Editing a helical minibinder against BaeR

The target was BaeR, the response regulator of a two-component signalling system in Pseudomonadota. The site was a group of helices together with neighbouring strands and loops.

Target sequence: MSTPAFQFEAPKAADILIVEDEPKLAELLQKYLAAAGYTSRHVAHGEDAVPQVQAQKPDLVLLDIMLPGRDGWQICQELRRFSDVPILMLTARAEEEDRLRGLELGADDYISKTPFSPREIVARVKAMLRRSRREQEVSMEGNNDDASSSSPLQIDDARHQASISGAPVSLTPLEFRLLKAFVAAPGQVFSRDQLLNHVHDECRSVTDRAIDTHIKNLRRKLEPFFPGHNAIQAIYGVGYVFELPSTDKQR

Starting binder, 63 residues: MNITEEELKEYIKFVIRVLKLLDDEEKKFFIEDSIEYLEELLETDLSDEMREMIEEFIKFLRS

Computed backbone of the complex, before any changes:
Amino acid sequence: MSTPAFQFEAPKAADILIVEDEPKLAELLQKYLAAAGYTSRHVAHGEDAVPQVQAQKPDLVLLDIMLPGRDGWQICQELRRFSDVPILMLTARAEEEDRLRGLELGADDYISKTPFSPREIVARVKAMLRRSRREQEVSMEGNNDDASSSSPLQIDDARHQASISGAPVSLTPLEFRLLKAFVAAPGQVFSRDQLLNHVHDECRSVTDRAIDTHIKNLRRKLEPFFPGHNAIQAIYGVGYVFELPSTDKQR
Amino acid sequence: MNITEEELKEYIKFVIRVLKLLDDEEKKFFIEDSIEYLEELLETDLSDEMREMIEEFIKFLRS
Repeated sequence: MSTPAFQFEAPKAADILIVEDEPKLAELLQKYLAAAGYTSRHVAHGEDAVPQVQAQKPDLVLLDIMLPGRDGWQICQELRRFSDVPILMLTARAEEEDRLRGLELGADDYISKTPFSPREIVARVKAMLRRSRREQEVSMEGNNDDASSSSPLQIDDARHQASISGAPVSLTPLEFRLLKAFVAAPGQVFSRDQLLNHVHDECRSVTDRAIDTHIKNLRRKLEPFFPGHNAIQAIYGVGYVFELPSTDKQR
Repeated sequence: MNITEEELKEYIKFVIRVLKLLDDEEKKFFIEDSIEYLEELLETDLSDEMREMIEEFIKFLRS
């Protein structure tokens, strides 16, 4: 008897079509799906849903029932004439009759937007994609989405120098590489092993215990520039995460 | 159903990644939802280490 995988389930690449007329909700859903490792596309008009499924062949459709023009029930029925794509219906109404109708028209699952639960939506998306066997693939090259953002912390890789608001920060080579790794992926939680891998080529004698010491020293060097803010936070049992305060709160 | 330690770590990483993407008003709602779920987990059968991990993460979210 083979045991189902002991393998840790990493985020799997999948492309998700969001059919939702409210732009703030669509943007929010895209943020949650991106944090879960998925890509997504958004259409605001129900009339565009079927052509988009035909052209892009998404791995899952998030479909709002209450769309202007063409309702989600009709879209679900039309999709089922040619596709087995997983469909998760979103509705502000959770009446039993509406749920049964959606399932009879071929929806795979149904979730209330009232109350809206981002965790529940992502969990259902994961579960539906797992049943459909999603491949893990997408490169994380764009994990750092701060290309247009302004940051007081600047890294000069050619000079191995960091500065904060124009003031140089004196870092050891190891501290510089740690800071560089953190700045390249703000909000990413790095385990000690991941941090060791980022510094491995230059500091082969570094141990797990040494990482904690270097993090402590780096944190101390950053503190004068961000008073009252711990830019490198320990997540107990998991690792370290980096976050700068907003410029409006930096004083 | 009991969450595994690996699943808990992945959930914590997910919450942190979402917080990176949200504005202040969106963060408030998401933090409240996340804490509510974490408190539900504390009522399940957890190892001492997992329980401490959740408790410390709730403190992090409230900070």

All structures and outcomes here were computed, not measured, and real binding may differ. Each trial was made on the incumbent, the best design up to that point, and compared with it. Residues belong to the binder unless assigned to the target. The starting design had no reliable predicted pose.

Trial 1 was Lys9Met/Val18Ala, and predicted affinity improved greatly. A defined pose emerged, with both positions on helix 1. Met9 made no lasting contact, and Ala18 just grazed target Ala35. The smaller alanine may have let the helix sit closer, but neither edit was tested alone. Both were carried forward.

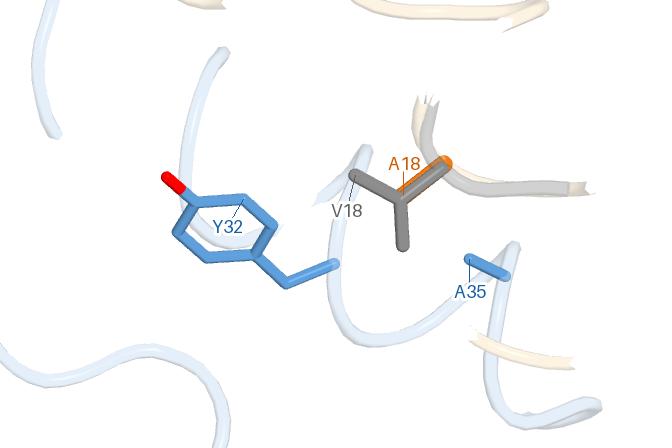
Val18Ala near target Tyr32 and Ala35, with the old side chain gray, the new one orange and target residues blue. The close-ups each come from a single predicted structure, whose polar contacts are dashed; only those that persist from model to model count as bonds in the text.

In trial 2, upon Leu21Phe/Glu26Leu/Phe30Tyr/Tyr37Gln, the complex was predicted to form far less readily, with no dependable pose. Leu21 had rested on target Lys31, Ala34 and Ala35. On helix 2, Glu26 had paired with target Lys31, Phe30 had covered target Tyr32 and Pro118, and Tyr37 had lain against target Arg119. Leucine cannot keep that salt bridge, one of several possible causes.

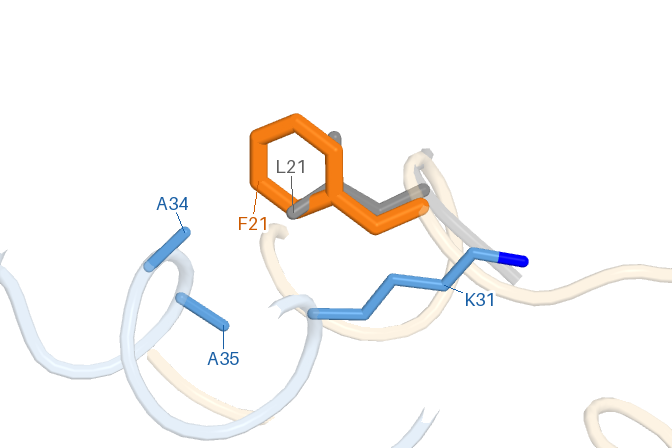
Leu21Phe beside target Lys31, Ala34 and Ala35.

The Lys13Ala/Phe14Trp variant of trial 3 was predicted to associate more readily than the incumbent. Position 13 made no steady contact before or after. Trp14 kept the phenylalanine's contacts with target Tyr32, Ala35, Ala36 and Val122, reached target Pro118 and Arg119, and hydrogen-bonded to the backbone of target Tyr32. Arg17 also gained a hydrogen bond to the backbone of target Ala35. The indole, larger than a phenyl ring and carrying an NH donor, plausibly suited this pocket, though it was not tested separately. Both edits were kept.

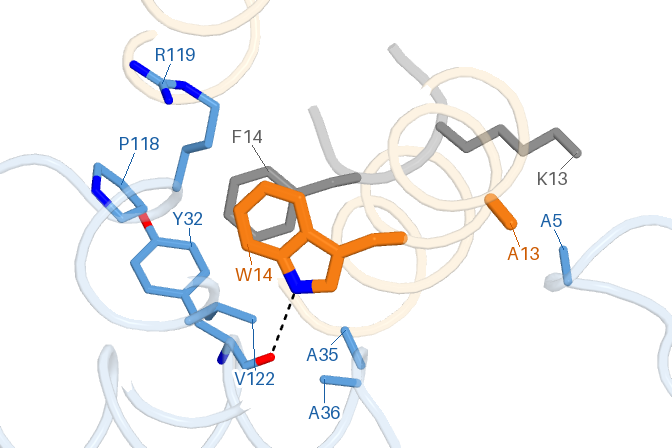
Phe14Trp and Lys13Ala with target Tyr32, Ala35, Ala36, Pro118, Arg119 and Val122.

Trial 4, Met9Phe/Glu10Asp/Arg17Ser/Leu21Phe, gave a worse predicted binder. The pose shifted and Phe9 met target Gln7, while Ser17 and Phe21 kept their predecessors' contacts. Glu10 had formed a salt bridge with target Lys126, which Asp10 hardly reached. Aspartate has the same charge but is one carbon shorter, so lost reach may have contributed.

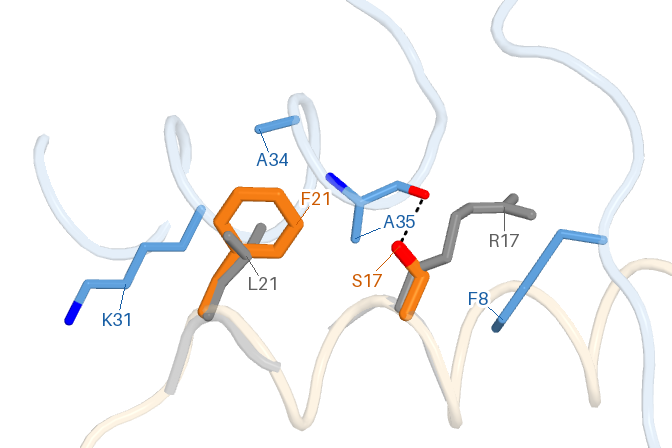
Leu21Phe and Arg17Ser near target Lys31, Ala34 and Ala35.

For trial 5, Leu21Ser/Leu22Tyr/Glu26Gln/Tyr37Phe, computed affinity fell steeply, and the binder could not be placed reliably. Leu21 and the loop residue Leu22 had together covered the target's Lys31 to Ala35 stretch. Serine offers little nonpolar surface there, and Gln26 lacks the charge that had paired with target Lys31. Either loss could have mattered.

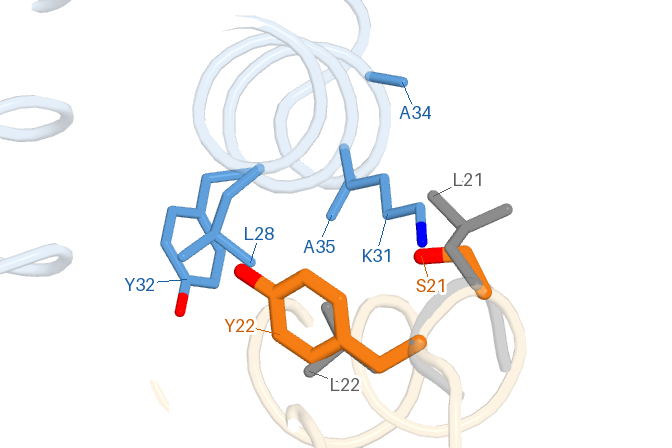
Leu21Ser and Leu22Tyr with target Leu28, Lys31, Tyr32, Ala34 and Ala35.

With Glu10Tyr/Tyr11Gly/Ala18Phe/Glu26Asp in trial 6, the modelled complex formed much less readily and had no settled pose. The edits removed the acid facing target Lys126 and the ring lying on target Arg119, and shortened the acid facing target Lys31. Glycine also tends to destabilize helices, and Phe18 may have crowded target Ala35.

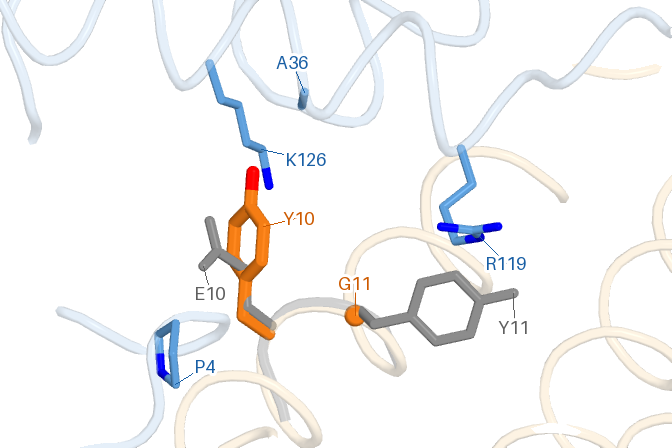
Glu10Tyr and Tyr11Gly near target Ala36, Arg119 and Lys126.

Trial 7 produced Leu21Gln/Asp33Met, a variant expected to associate far less readily. No trustworthy pose remained. Asp33 had only brushed target Pro118, so the likelier cause was a polar amide replacing leucine on the nonpolar patch at target Ala34 and Ala35.

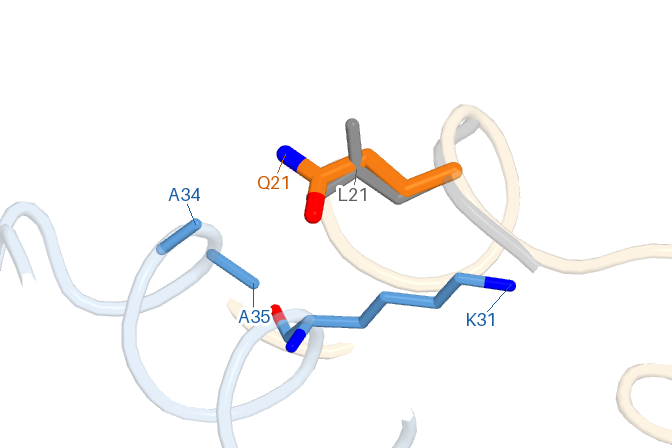
Leu21Gln facing target Lys31, Ala34 and Ala35.

Trial 8, Glu6Tyr/Trp14Thr/Arg17Val/Leu21Ile, yielded a much poorer predicted binder whose placement was uncertain. Glu6 had made no steady contact, but the other positions all bore on target Ala35. Threonine probably left most of the tryptophan's pocket empty, and all the new residues at 14, 17 and 21 are beta-branched, which suits helices poorly.

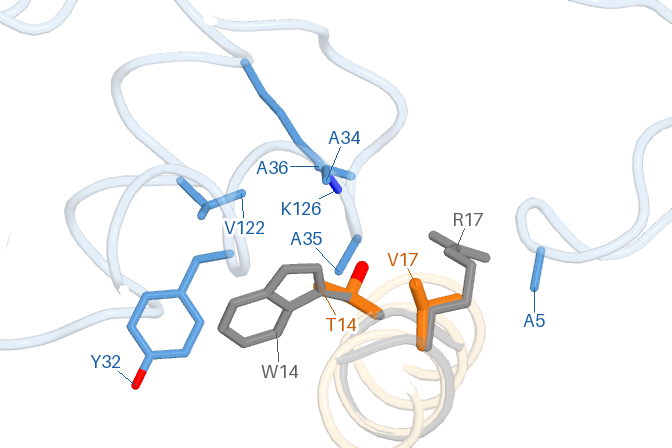
Trp14Thr and Arg17Val with target Tyr32, Ala35, Ala36 and Val122.

In trial 9, Glu10Tyr/Trp14Ser, predicted affinity declined sharply. The model again found no firm pose. Tyrosine could not replace the salt bridge to target Lys126, nor could serine span the space from target Tyr32 to Val122. Their separate costs were unknown.

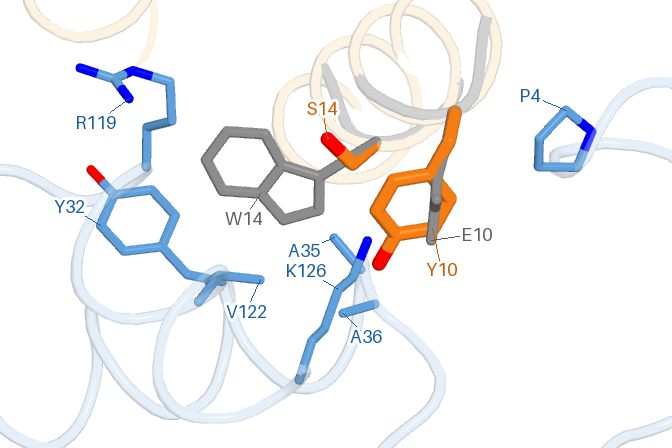
Trp14Ser and Glu10Tyr with target Tyr32, Ala35, Val122 and Lys126.

After Glu10Val/Leu21Val in trial 10, complex formation was computed to be far less favorable, and the pose was unresolved. Val10 had no charge to offer target Lys126. Val21 stayed nonpolar but may have been too short to cover target Lys31, Ala34 and Ala35.

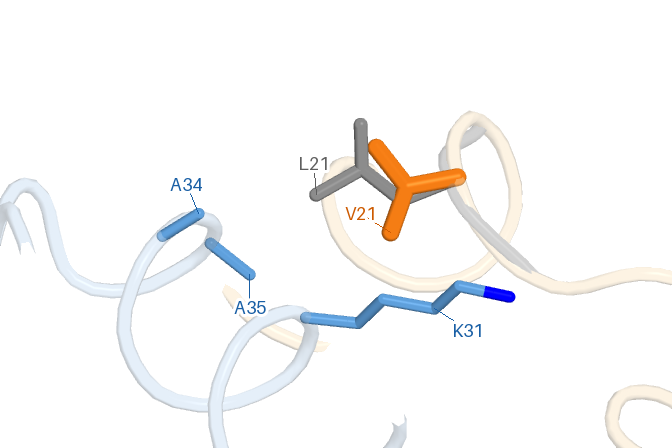
Leu21Val against target Lys31, Ala34 and Ala35.

The trial 11 variant, Leu22Glu/Tyr37Trp, was predicted to associate much less readily, without a clear pose. Leu22 had lain on target Lys31 and Tyr32, and a carboxylate there may have been costly to bury despite the nearby lysine. Trp37 may also have been too bulky for the tyrosine's place on target Arg119.

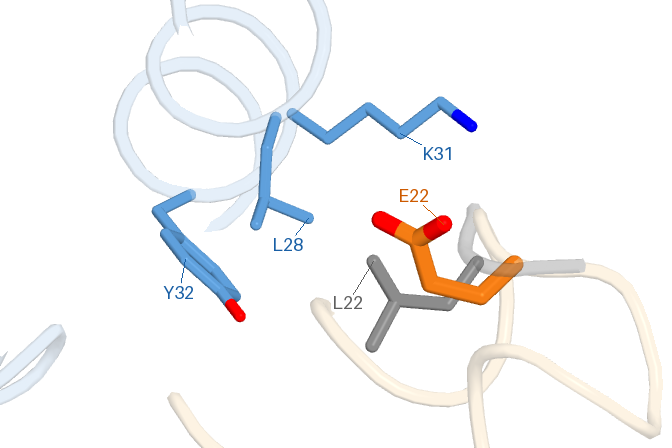
Leu22Glu near target Leu28, Lys31 and Tyr32.

Trial 12, Asp23Glu/Asp33Asn, was a far worse binder by prediction and lost its defined pose. Asp23, in the loop, had made only glancing contact with target Lys31, as had Asp33 with target Pro118. These contacts did not explain so large an effect from such mild edits.

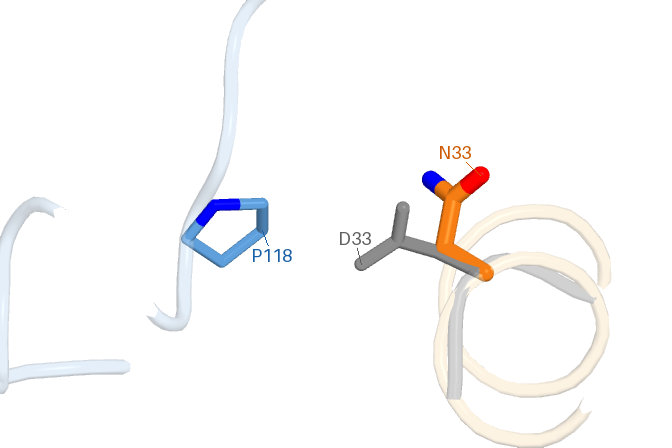
Asp33Asn beside target Pro118.

For trial 13, Glu5Lys/Ile16Thr/Glu32Lys/Glu43Lys, modelled affinity improved on the incumbent's. The pose shifted, and Thr16 settled on target Ile235, where Ile16 had made no steady contact. Met9 now lay against target Val189 and Val238, and Glu7 against target Phe6. None of the new lysines held a contact, although they made the acidic binder considerably less negative. The gain could have come from charge, from the broader footprint of helix 1, or from both. All four edits were carried forward.

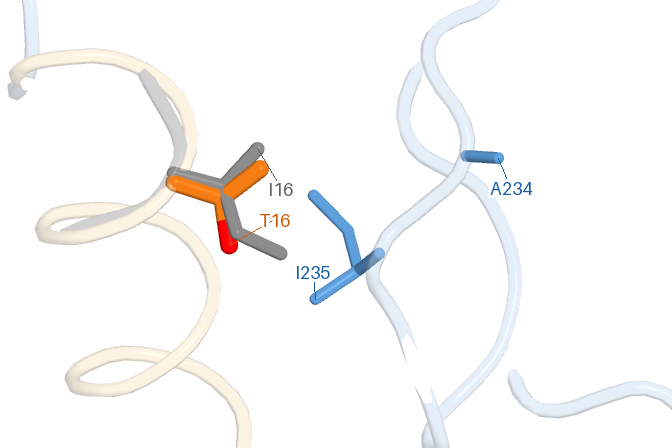
Ile16Thr next to target Ala234 and Ile235.

Upon Ile12Leu/Asp33Glu in trial 14, the complex was predicted to form about as readily as before. Leu12 lay on target Val238 just as Ile12 had, and Glu33 skimmed target Phe116, Ser117 and Pro118. Glu7, Tyr11 and Trp14 lost contact with target Phe6, suggesting that this loop contact was dispensable. The incumbent stayed.

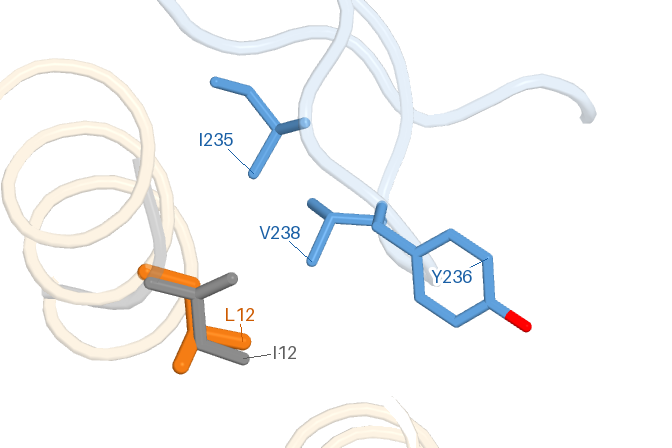
Ile12Leu with target Ile235, Tyr236 and Val238.

In trial 15, the Arg17Met/Ala18Tyr/Leu22Phe/Phe29Lys variant was expected to associate far less readily, and no credible pose was found. In the incumbent, Arg17 had also formed a salt bridge with target Glu243, which methionine cannot make. Lys29 removed a ring from target Pro118, while the larger Tyr18 and Phe22 may have crowded the target helix carrying Tyr32 and Ala35.

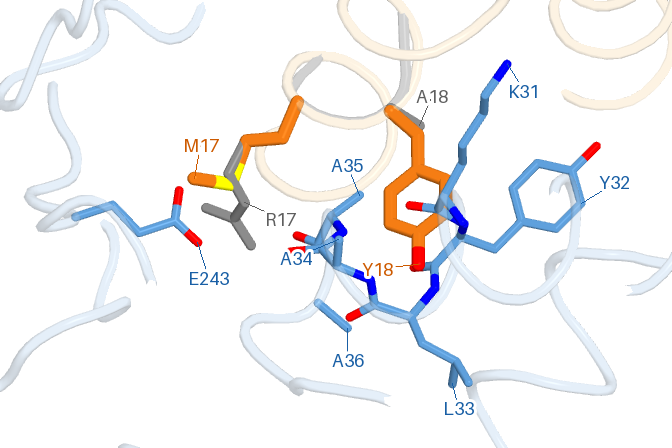
Arg17Met and Ala18Tyr near target Lys31, Tyr32, Ala35 and Glu243.

Trial 16, Glu6Asp/Ala13Lys/Ala18Gln/Lys20Val, made a much weaker predicted binder with no assured pose. Glu6 had rested on target Phe8, and Lys20 had grazed target Gln233. Ala13 by now sat against target Ile235, so lysine, tolerated there in early designs, may no longer have fitted. Gln18 again added bulk beside target Ala35.

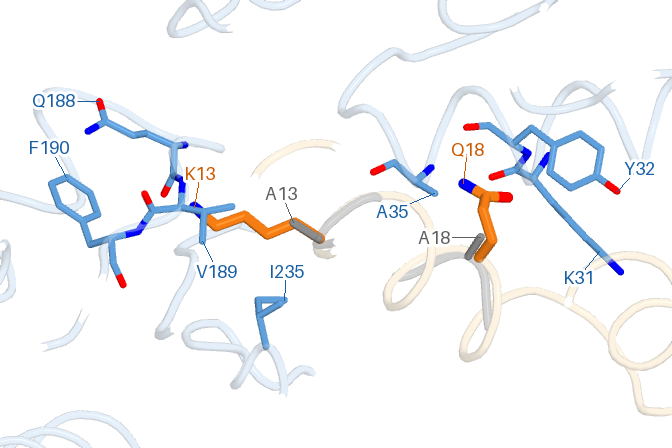
Ala13Lys and Ala18Gln with target Tyr32, Ala35, Val189 and Ile235.

With Glu7Gln/Glu10Gln/Tyr11Val/Glu56Leu, trial 17 showed a large decline in computed affinity, though a pose remained. Neutral Gln10 scarcely met target Lys126. Gln7 lost target Phe6, Val11 lost target Phe6 and Arg119, and Leu56 on helix 3 lost a faint contact with target Tyr236. Met9 also left target Val238, and Ala13 left target Ile235, suggesting that helix 1 had loosened more widely.

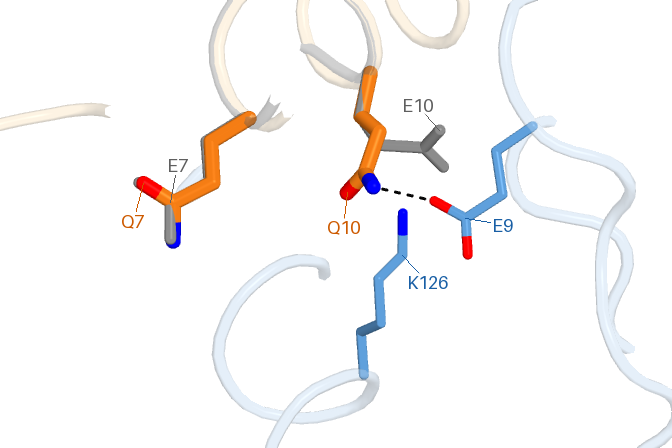
Glu10Gln and Glu7Gln with target Glu9 and Lys126.

The best design overall came from trial 13 and carried Glu5Lys/Lys9Met/Lys13Ala/Phe14Trp/Ile16Thr/Val18Ala/Glu32Lys/Glu43Lys. It was predicted to bind far better than the start, with a confidently modelled interface.

Final binder: MNITKEELMEYIAWVTRALKLLDDEEKKFFIKDSIEYLEELLKTDLSDEMREMIEEFIKFLRS

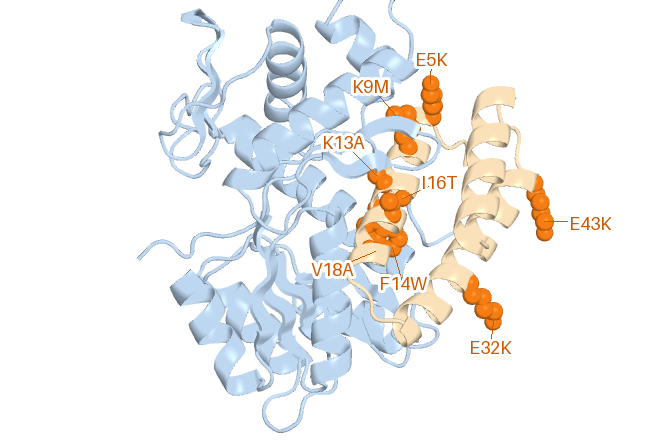
The final complex, with the target pale blue, the binder pale orange and side chains that differ from the start as orange spheres.

The predictions favored an interface led by helix 1, although grouped edits left individual contributions uncertain. At its centre they favored tryptophan at 14, filling the pocket between target Tyr32 and Val122 and bonding to the target backbone. Around it they favored a small residue at 18 and leucines at 21 and 22, over the target's Lys31 to Ala35 stretch. Charges were paired by Glu10 with target Lys126, Glu26 with target Lys31, and Arg17 with target Glu243.

The favored design also placed aromatic rings on target Arg119 (Tyr11, Tyr37) and Pro118 (Phe29, Phe30). On the target's strand side, Met9, Ile12, Ala13 and Thr16 offered nonpolar or compact side chains to target Val189, Ile235 and Val238, with leucine apparently acceptable at 12. Met53 and Phe60 met target Val238 and Tyr236 but were never varied.

The predictions disfavored variants with a small residue at 14, bulk at 18, polar or beta-branched residues at 21, or shortened or uncharged replacements for the glutamates at 10 and 26. Even conservative edits at the rim, at 23 and 33 together, were poorly tolerated in the model.